Biochemist: The target is a bacterial DUF2889 domain-containing protein.

Target sequence: MQPDNVFENFQRDISYRILRCEDGIALTATLKDVFHDIFIEVRVEPVSMRISSAMVNFLKHPAEHCPEIERAMAALVGTVIGKGMTRRLFELFGGSEGCGNIRTMLMGLLPLALNAKAAAGIQDRDEMLEKIRRELTGSCIGYPQAGRP

Starting nanobody, numbered sequentially: QVQLVESGGGLVQAGDSLRVSCAGSGFTFSTYALGWFRQAPGKEREFVASIFFSGRASYADSVRGRFTISRDNAESMMYLQMNSLKPEDTAVYYCAATRGVLVGVGRPEQYQYWGQGTQVTVSS

Predicted structure:
């Protein structure tokens, strides 16, 4: 009887963040489990919602230099968030175990660009727009903290 | 157009600290991933450290715990603080930058722009 069953104690943590950036929306994701420690960072141009850069770091995983992943990430750059994004991610990252984890991370991450864009335009429009204008110099747009500035 | 210029190299003794700097111009510094590579005579250029847009850093195993990469986007500067230097750290140190795609810590081929290098020599 095999006593050690990693699947009985398996845990995978995925985190997403929106970061302040000087000239756009920056999104980061981490995926951590017993086999993986993966970090993704993408930048999105906020008017067009086009992905302008995409970076992946494999802190724990032997496939971090796989040419297939490099080609898929390169093809992701230039893609517009919202127009068939889900199908595009399956096209780019289908079939491979490493690509599947990246696809999962991106499926949760990329829609947050839409949330960031919507939030910038929805809360107390006049006050928030003025604050965002003042802070745009050298800074990324993020969710404003509620309350007094 | 895009320019990267390293500075701060020199001759030091084993155990000393040294900080090298990279000045960027001709581009919006904050939109690039940045890295340090080094090349000793007769060896291939090797990865030292990288820093993503968010400030997240990665290091080669040989320097982890001794070297610290940082960036100052307002001043368009990247730094590499090198502590507890060893003779095997002797190399020409290059800063590099890329926009678009970076997978892993980045192979040299993934970086679009390079500086001319600064010599670091660590004597016993």
């Amino acid at each position: 009887m095999q006593p050690d069953n990693v699947f009985e104690n398996f845990q995978r943590d995925i985190s997403y963040r929106i970061l302040r950036c000087e000239d756009g929306i920056a999104l980061t994701a981490t995926l951590k489990d017993v086999f993986h420690d993966i970090f993704i960072e993408v930048r999105v141009e906020p008017v067009s919602m086009r992905i302008s850069s995409a970076m992946v770091n494999f802190l724990k995983h032997p496939a971090e230099h796989c040419p297939e992943i490099e080609r898929a990430m390169a093809a992701l750059v230039g893609t517009v968030i919202g127009k068939g994004m889900t199908r595009r991610l399956f096209e780019l990252f289908g079939g491979s175990e490493g690509c599947g984890n990246i696809r999962t991370m991106l499926m949760g991450l990329l829609p947050l660009a839409l949330n960031a864009k919507a939030a910038a335009g929805i809360q107390d429009r006049d006050e928030m727009l003025e604050k965002i204008r003042r802070e745009l110099t050298g800074s990324c747009i993020g969710y404003p903290q509620a309350g007094r500035p | 157009q895009v320019q990267l210029v390293e500075s701060g190299g020199g001759l030091v003794q084993a155990g000393d600290s040294l900080r090298v700097s990279c000045a960027g111009s001709g581009f919006t510094f904050s939109t690039y991933a940045l890295g340090w590579f080094r090349q000793a005579p007769g060896k291939e250029r090797e990865f030292v450290a990288s820093i993503f847009f968010s400030g997240r850093a990665s290091y080669a195993d040989s320097v982890r715990g001794r070297f610290t990469i940082s960036r100052d986007n307002a001043e368009s500067m990247m730094y590499l603080q090198m502590n507890s230097l060893k003779p095997e750290d002797t190399a020409v140190y290059y800063c590099a930058a890329t926009r678009g795609v970076l997978v892993g810590v980045g192979r040299p081929e993934q970086y679009q722009y390079w500086g001319q290098g600064t010599q670091v020599t660590v004597s016993s």

Structural biologist: All structures and outcomes here are computed, with no experimental confirmation.

Biochemist: The first step is L102->V in the binder. Is it worth it?

Structural biologist: Probably not; binding is predicted to fall. This CDR3 residue keeps its backbone hydrogen bond to target V56, but valine seems too short to rest against target M55 as leucine does.

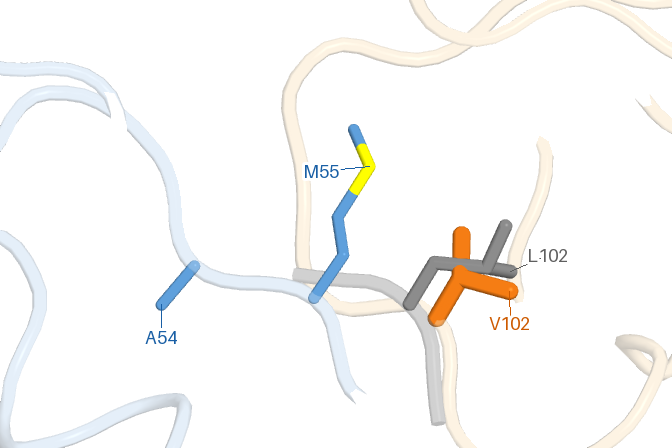
L102->V near target A54 and M55, with the old side chain gray, the new orange and target residues blue. The close-ups each come from a single predicted structure, whose polar contacts are dashed; the text counts only contacts that most of the models share.

Biochemist: Does L102->I/G104->N gain or lose affinity?

Structural biologist: Neither; predicted affinity is about the same, so the starting design stays. Isoleucine preserves the contact with target M55. Position 104 loses its backbone bond to target V56, perhaps offset by a new one between binder V105 and target N57.

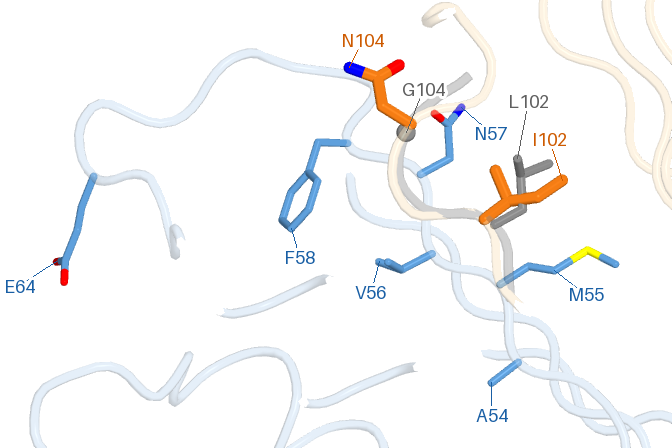
L102->I/G104->N beside target A54 through F58.

Biochemist: If I order Q110->N, should I expect better or worse binding?

Structural biologist: Expect about the same. This CDR3 glutamine only grazes target E70, so little seems lost when the shorter asparagine makes no lasting contact. Glutamine stays.

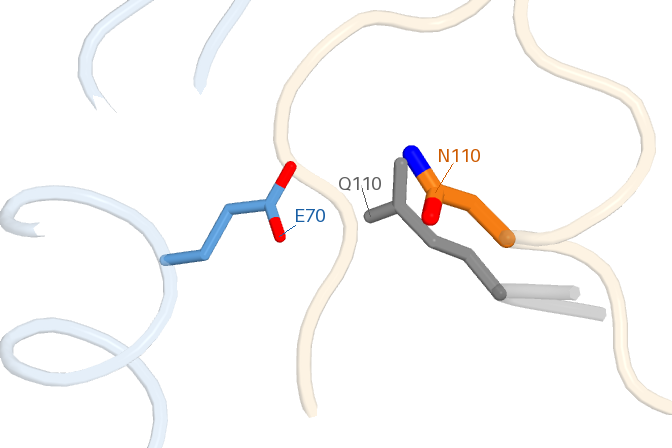
Q110->N with target E70.

Biochemist: Is L102->Q worth making?

Structural biologist: Probably not; predicted binding falls sharply. The variant has no reliable placement on the target, so I can only infer that a polar amide poorly replaces leucine against hydrophobic target M55.

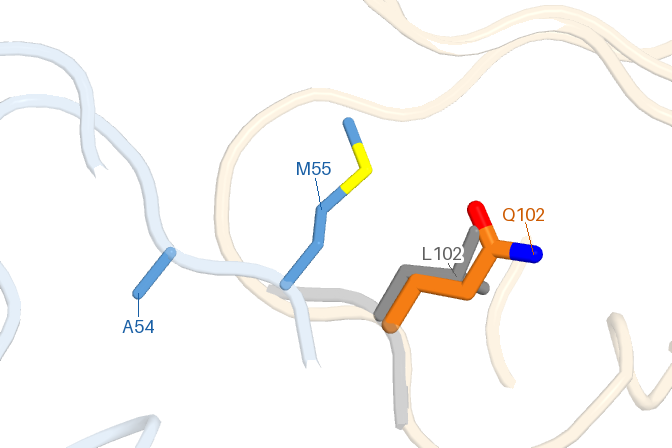
L102->Q with target A54 and M55.

Biochemist: Which way does affinity move with L102->I/R107->L?

Structural biologist: It is predicted to fall. CDR3 loses its salt bridge from R107 to target E70, and binder G100 and G104 lose their backbone bonds to the target strand. Losing the charge pair may matter, but neither replacement is isolated.

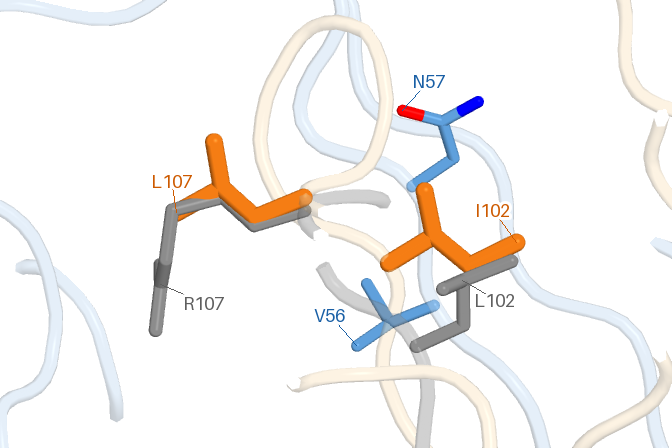
L102->I/R107->L near target V56 and N57, with the old binder laid onto the new pose.

Biochemist: Would F52->I bind better or worse?

Structural biologist: Worse, by prediction. This CDR2 ring lies across target F39, E41, M55 and N57. With isoleucine, the binder shifts, position 52 meets target E70 instead, and several hydrogen bonds disappear. The broad ring probably helps seat the binder.

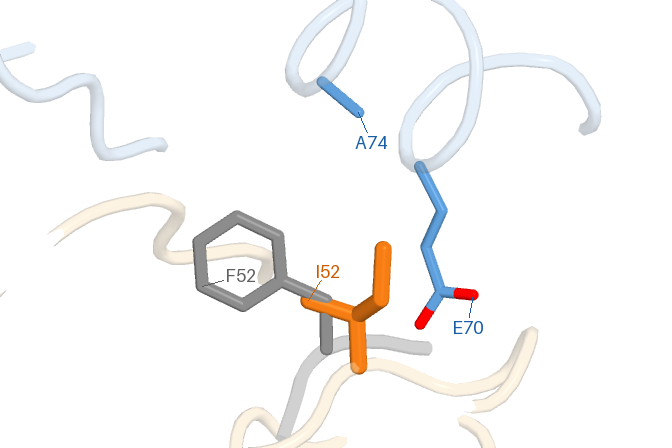
F52->I near target E70 and A74, with the old binder laid onto the new pose.

Biochemist: I'm thinking about R56->Y. Worth it?

Structural biologist: Probably, yes; a large gain in binding is predicted. This CDR2 tyrosine keeps arginine's contact with target F39 and adds a hydrogen bond to target N57, which also bonds to binder V105's backbone. A ring with a hydroxyl seems suited to these aromatic and polar neighbors. This becomes the best design so far.

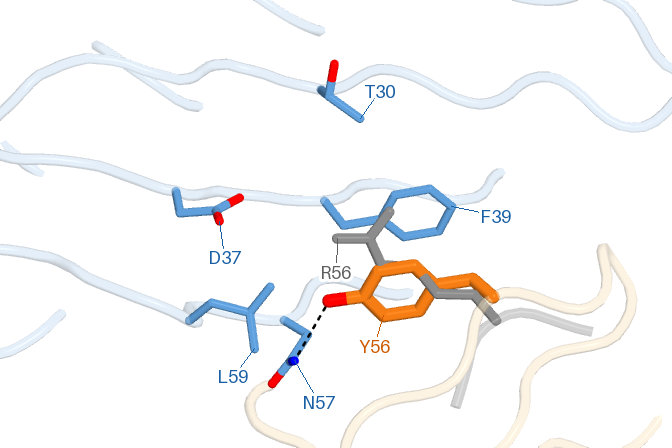
R56->Y among target F39, N57 and L59.

Biochemist: On that design, does S54->I/L102->W gain or lose affinity?

Structural biologist: It loses heavily in the prediction, with no dependable pose. Isoleucine lacks the hydroxyl that S54 in CDR2 offers target E41, and tryptophan may crowd target M55. Either could be responsible.

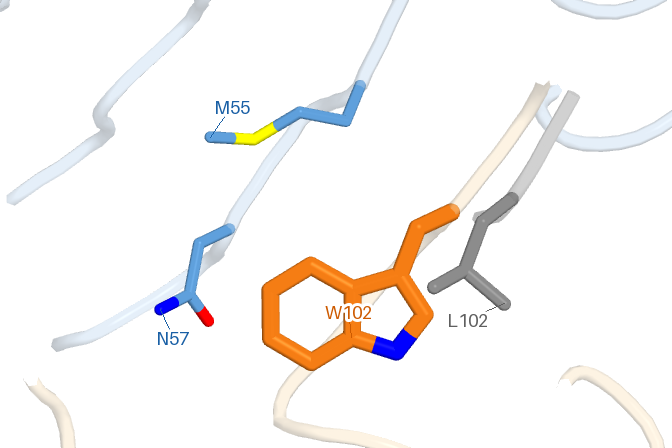
L102->W with target M55 and N57.

Biochemist: I'm considering ordering S58->N/L102->I. Better or worse?

Structural biologist: Far worse; predicted binding drops steeply. Binder positions 58 and 56 both lose their hydrogen bonds to target N57, while isoleucine still touches target M55. That suggests a disturbed CDR2, though the replacements cannot be separated.

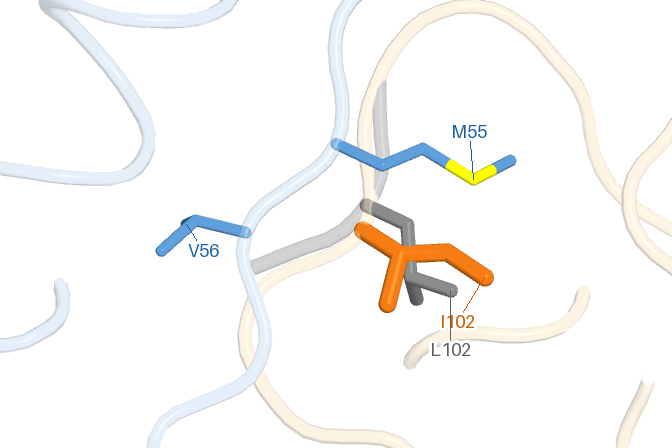
L102->I beside target M55 and V56.

Biochemist: Is F53->S a worthwhile step?

Structural biologist: Probably, yes; binding is predicted to improve. This CDR2 phenylalanine rests against target C21, A26 and R43, whereas serine hydrogen-bonds to target E41 and R43. That charged pair appears to prefer a small polar partner. Serine is carried forward with Y56.

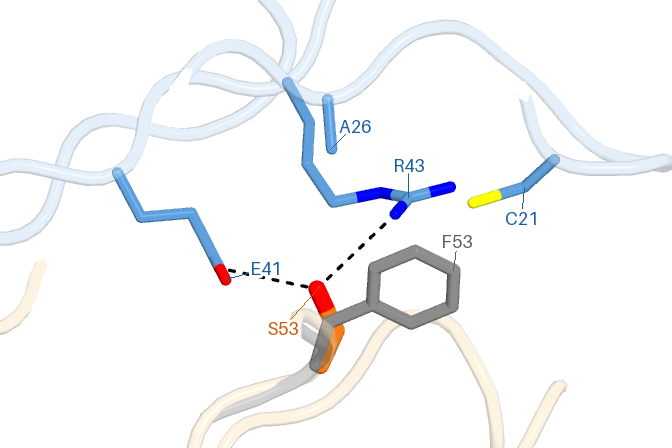
F53->S among target C21, A26, E41 and R43.

Biochemist: Does Y56->R/L102->Y raise or lower affinity?

Structural biologist: It greatly lowers predicted affinity. Arginine forms a salt bridge with target D37, but sits near positively charged target K32 and gives up the bond to target N57. Binder Y102 retains leucine's contacts. Undoing the earlier gain at 56 plausibly contributes.

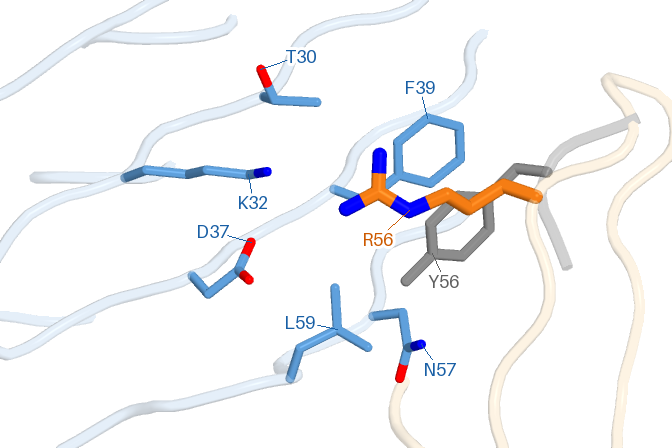
Y56->R among target K32, D37, F39 and N57.

Biochemist: Would L102->D bind better or worse than the best design so far?

Structural biologist: Far worse, as modelled, and no trustworthy pose emerges. A short, charged side chain is presumably costly to bury against target M55.

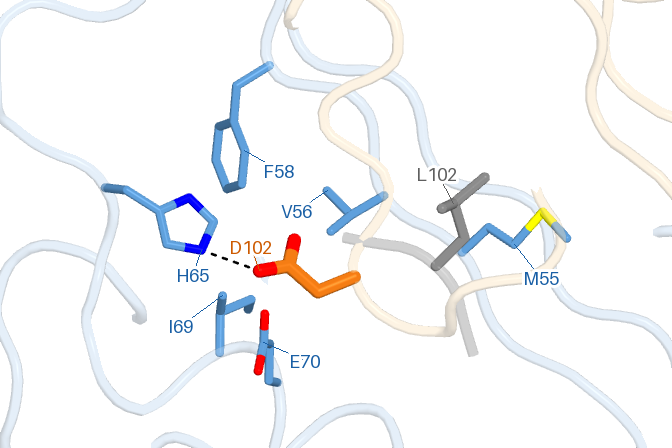
L102->D with target M55, V56, F58 and E70.

Biochemist: Is R99->Q/G104->N worth trying?

Structural biologist: Probably, yes; a gain is predicted, and both CDR3 replacements are kept. The contacts do not explain it. Position 99 only brushes target M55 before and after, and 104 loses its backbone bond to target V56. Binder F52 gains contact with that valine, but other hydrogen bonds are lost.

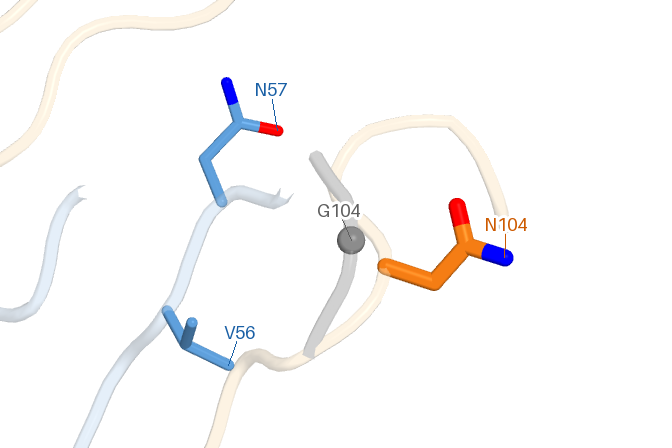
G104->N near target V56 and N57.

Biochemist: Does Y56->H then gain or lose affinity?

Structural biologist: Neither; predicted affinity is conserved. Histidine also leans on target F39 and hydrogen-bonds to target N57, suggesting that either polar ring serves. Tyrosine stays.

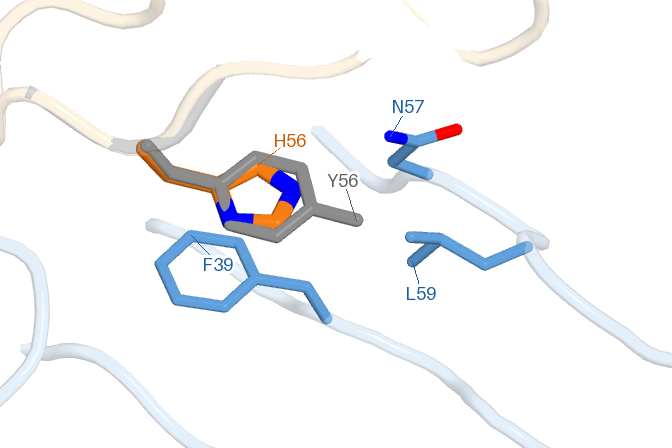
Y56->H beside target F39, N57 and L59.

Biochemist: Suppose I order A33->L/R107->N. Better or worse?

Structural biologist: About the same by prediction, so neither is kept. Position 33 in CDR1 touches target M55 either way. Asparagine gives up the salt bridge to target E70, so that bridge is either dispensable here or compensated for.

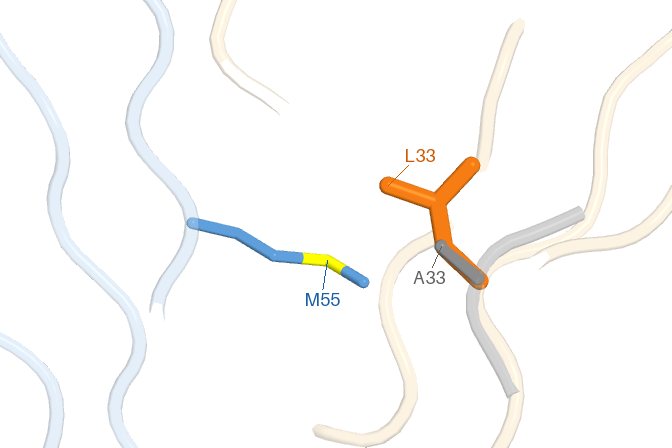
A33->L beside target M55.

Biochemist: Would S54->V/L102->E be worth it?

Structural biologist: Probably not; a large fall in binding is predicted. Valine trades hydrogen bonds to target E41 for contact with target L19 and T28. Glutamate keeps leucine's contacts but puts a charge against target M55. Both could hurt.

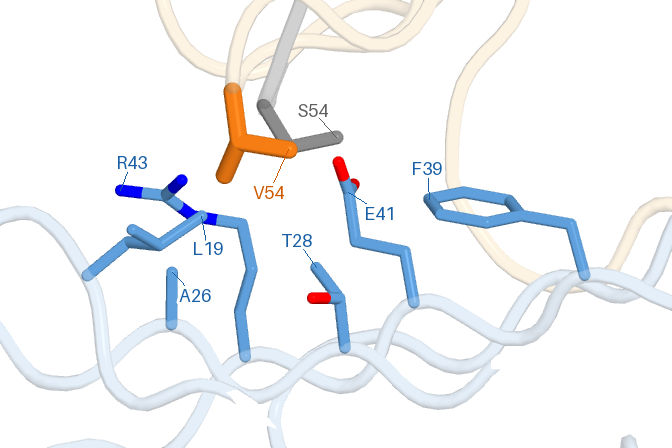
S54->V among target L19, T28 and E41.

Biochemist: Does T31->W/V101->T gain or lose affinity?

Structural biologist: It loses a great deal of predicted affinity. In CDR1, tryptophan swaps packing against target D23 and R43 for a hydrogen bond to that aspartate. In CDR3, threonine still meets target M73 and A74, but brings a hydroxyl to a nonpolar helix surface. Either change might account for the loss.

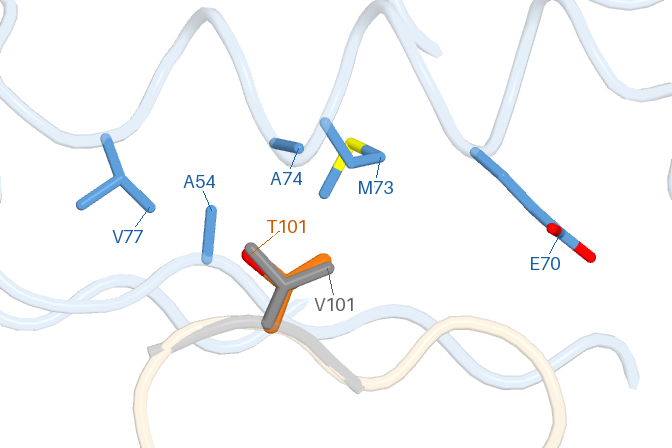
V101->T near target M73, A74 and V77.

Biochemist: And would S30->N/F52->L bind better or worse?

Structural biologist: Worse; predicted binding drops. Position 30 in CDR1 keeps its hydrogen bond to target D23. Leucine reaches target F39 and E41 but misses target M55 and V56, again suggesting that the ring's breadth matters.

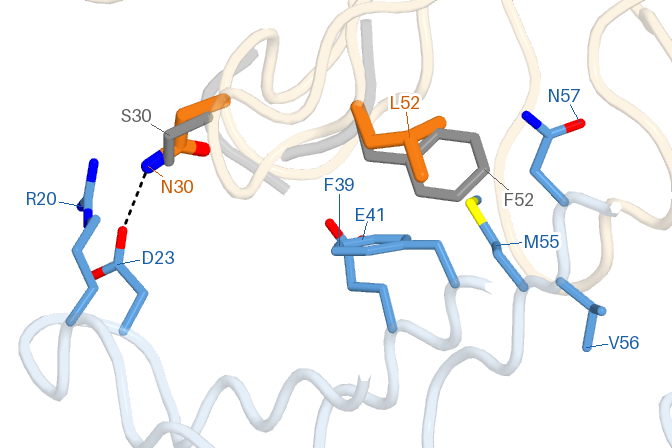
S30->N/F52->L with target D23, F39, E41, M55 and V56.

Biochemist: Which design is best overall?

Structural biologist: The one carrying F53->S/R56->Y/R99->Q/G104->N. Its interface is confidently modelled, and it is predicted to bind far better than the start.

Final sequence: QVQLVESGGGLVQAGDSLRVSCAGSGFTFSTYALGWFRQAPGKEREFVASIFSSGYASYADSVRGRFTISRDNAESMMYLQMNSLKPEDTAVYYCAATQGVLVNVGRPEQYQYWGQGTQVTVSS

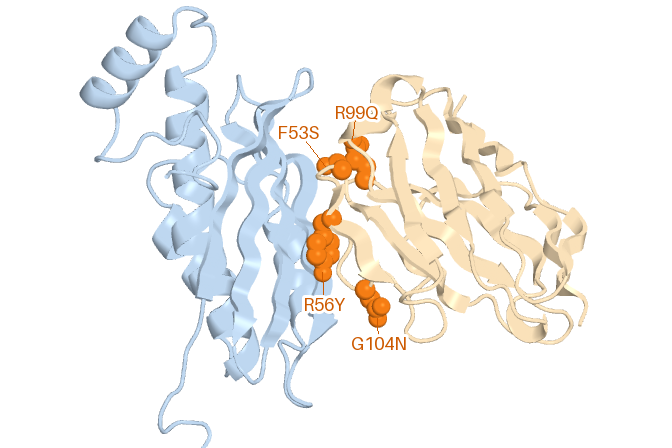
The final complex, with the target pale blue, the binder pale orange and the changed side chains as orange spheres.

Biochemist: What does this target want from a binder?

Structural biologist: In CDR2, the predictions favor phenylalanine at 52 across target F39 and M55, a small polar residue at 53 for target E41 and R43, and a hydrogen-bonding ring at 56 for target F39 and N57. In CDR3, they favor backbone pairing with target A54 and V56, with leucine at 102 against target M55. Support for binder S54, S58, nonpolar V101 and the Q99/N104 combination comes only from paired replacements. The predictions argue against aliphatic substitutes at 52, arginine at 56, and shortening 102 or making it polar or acidic.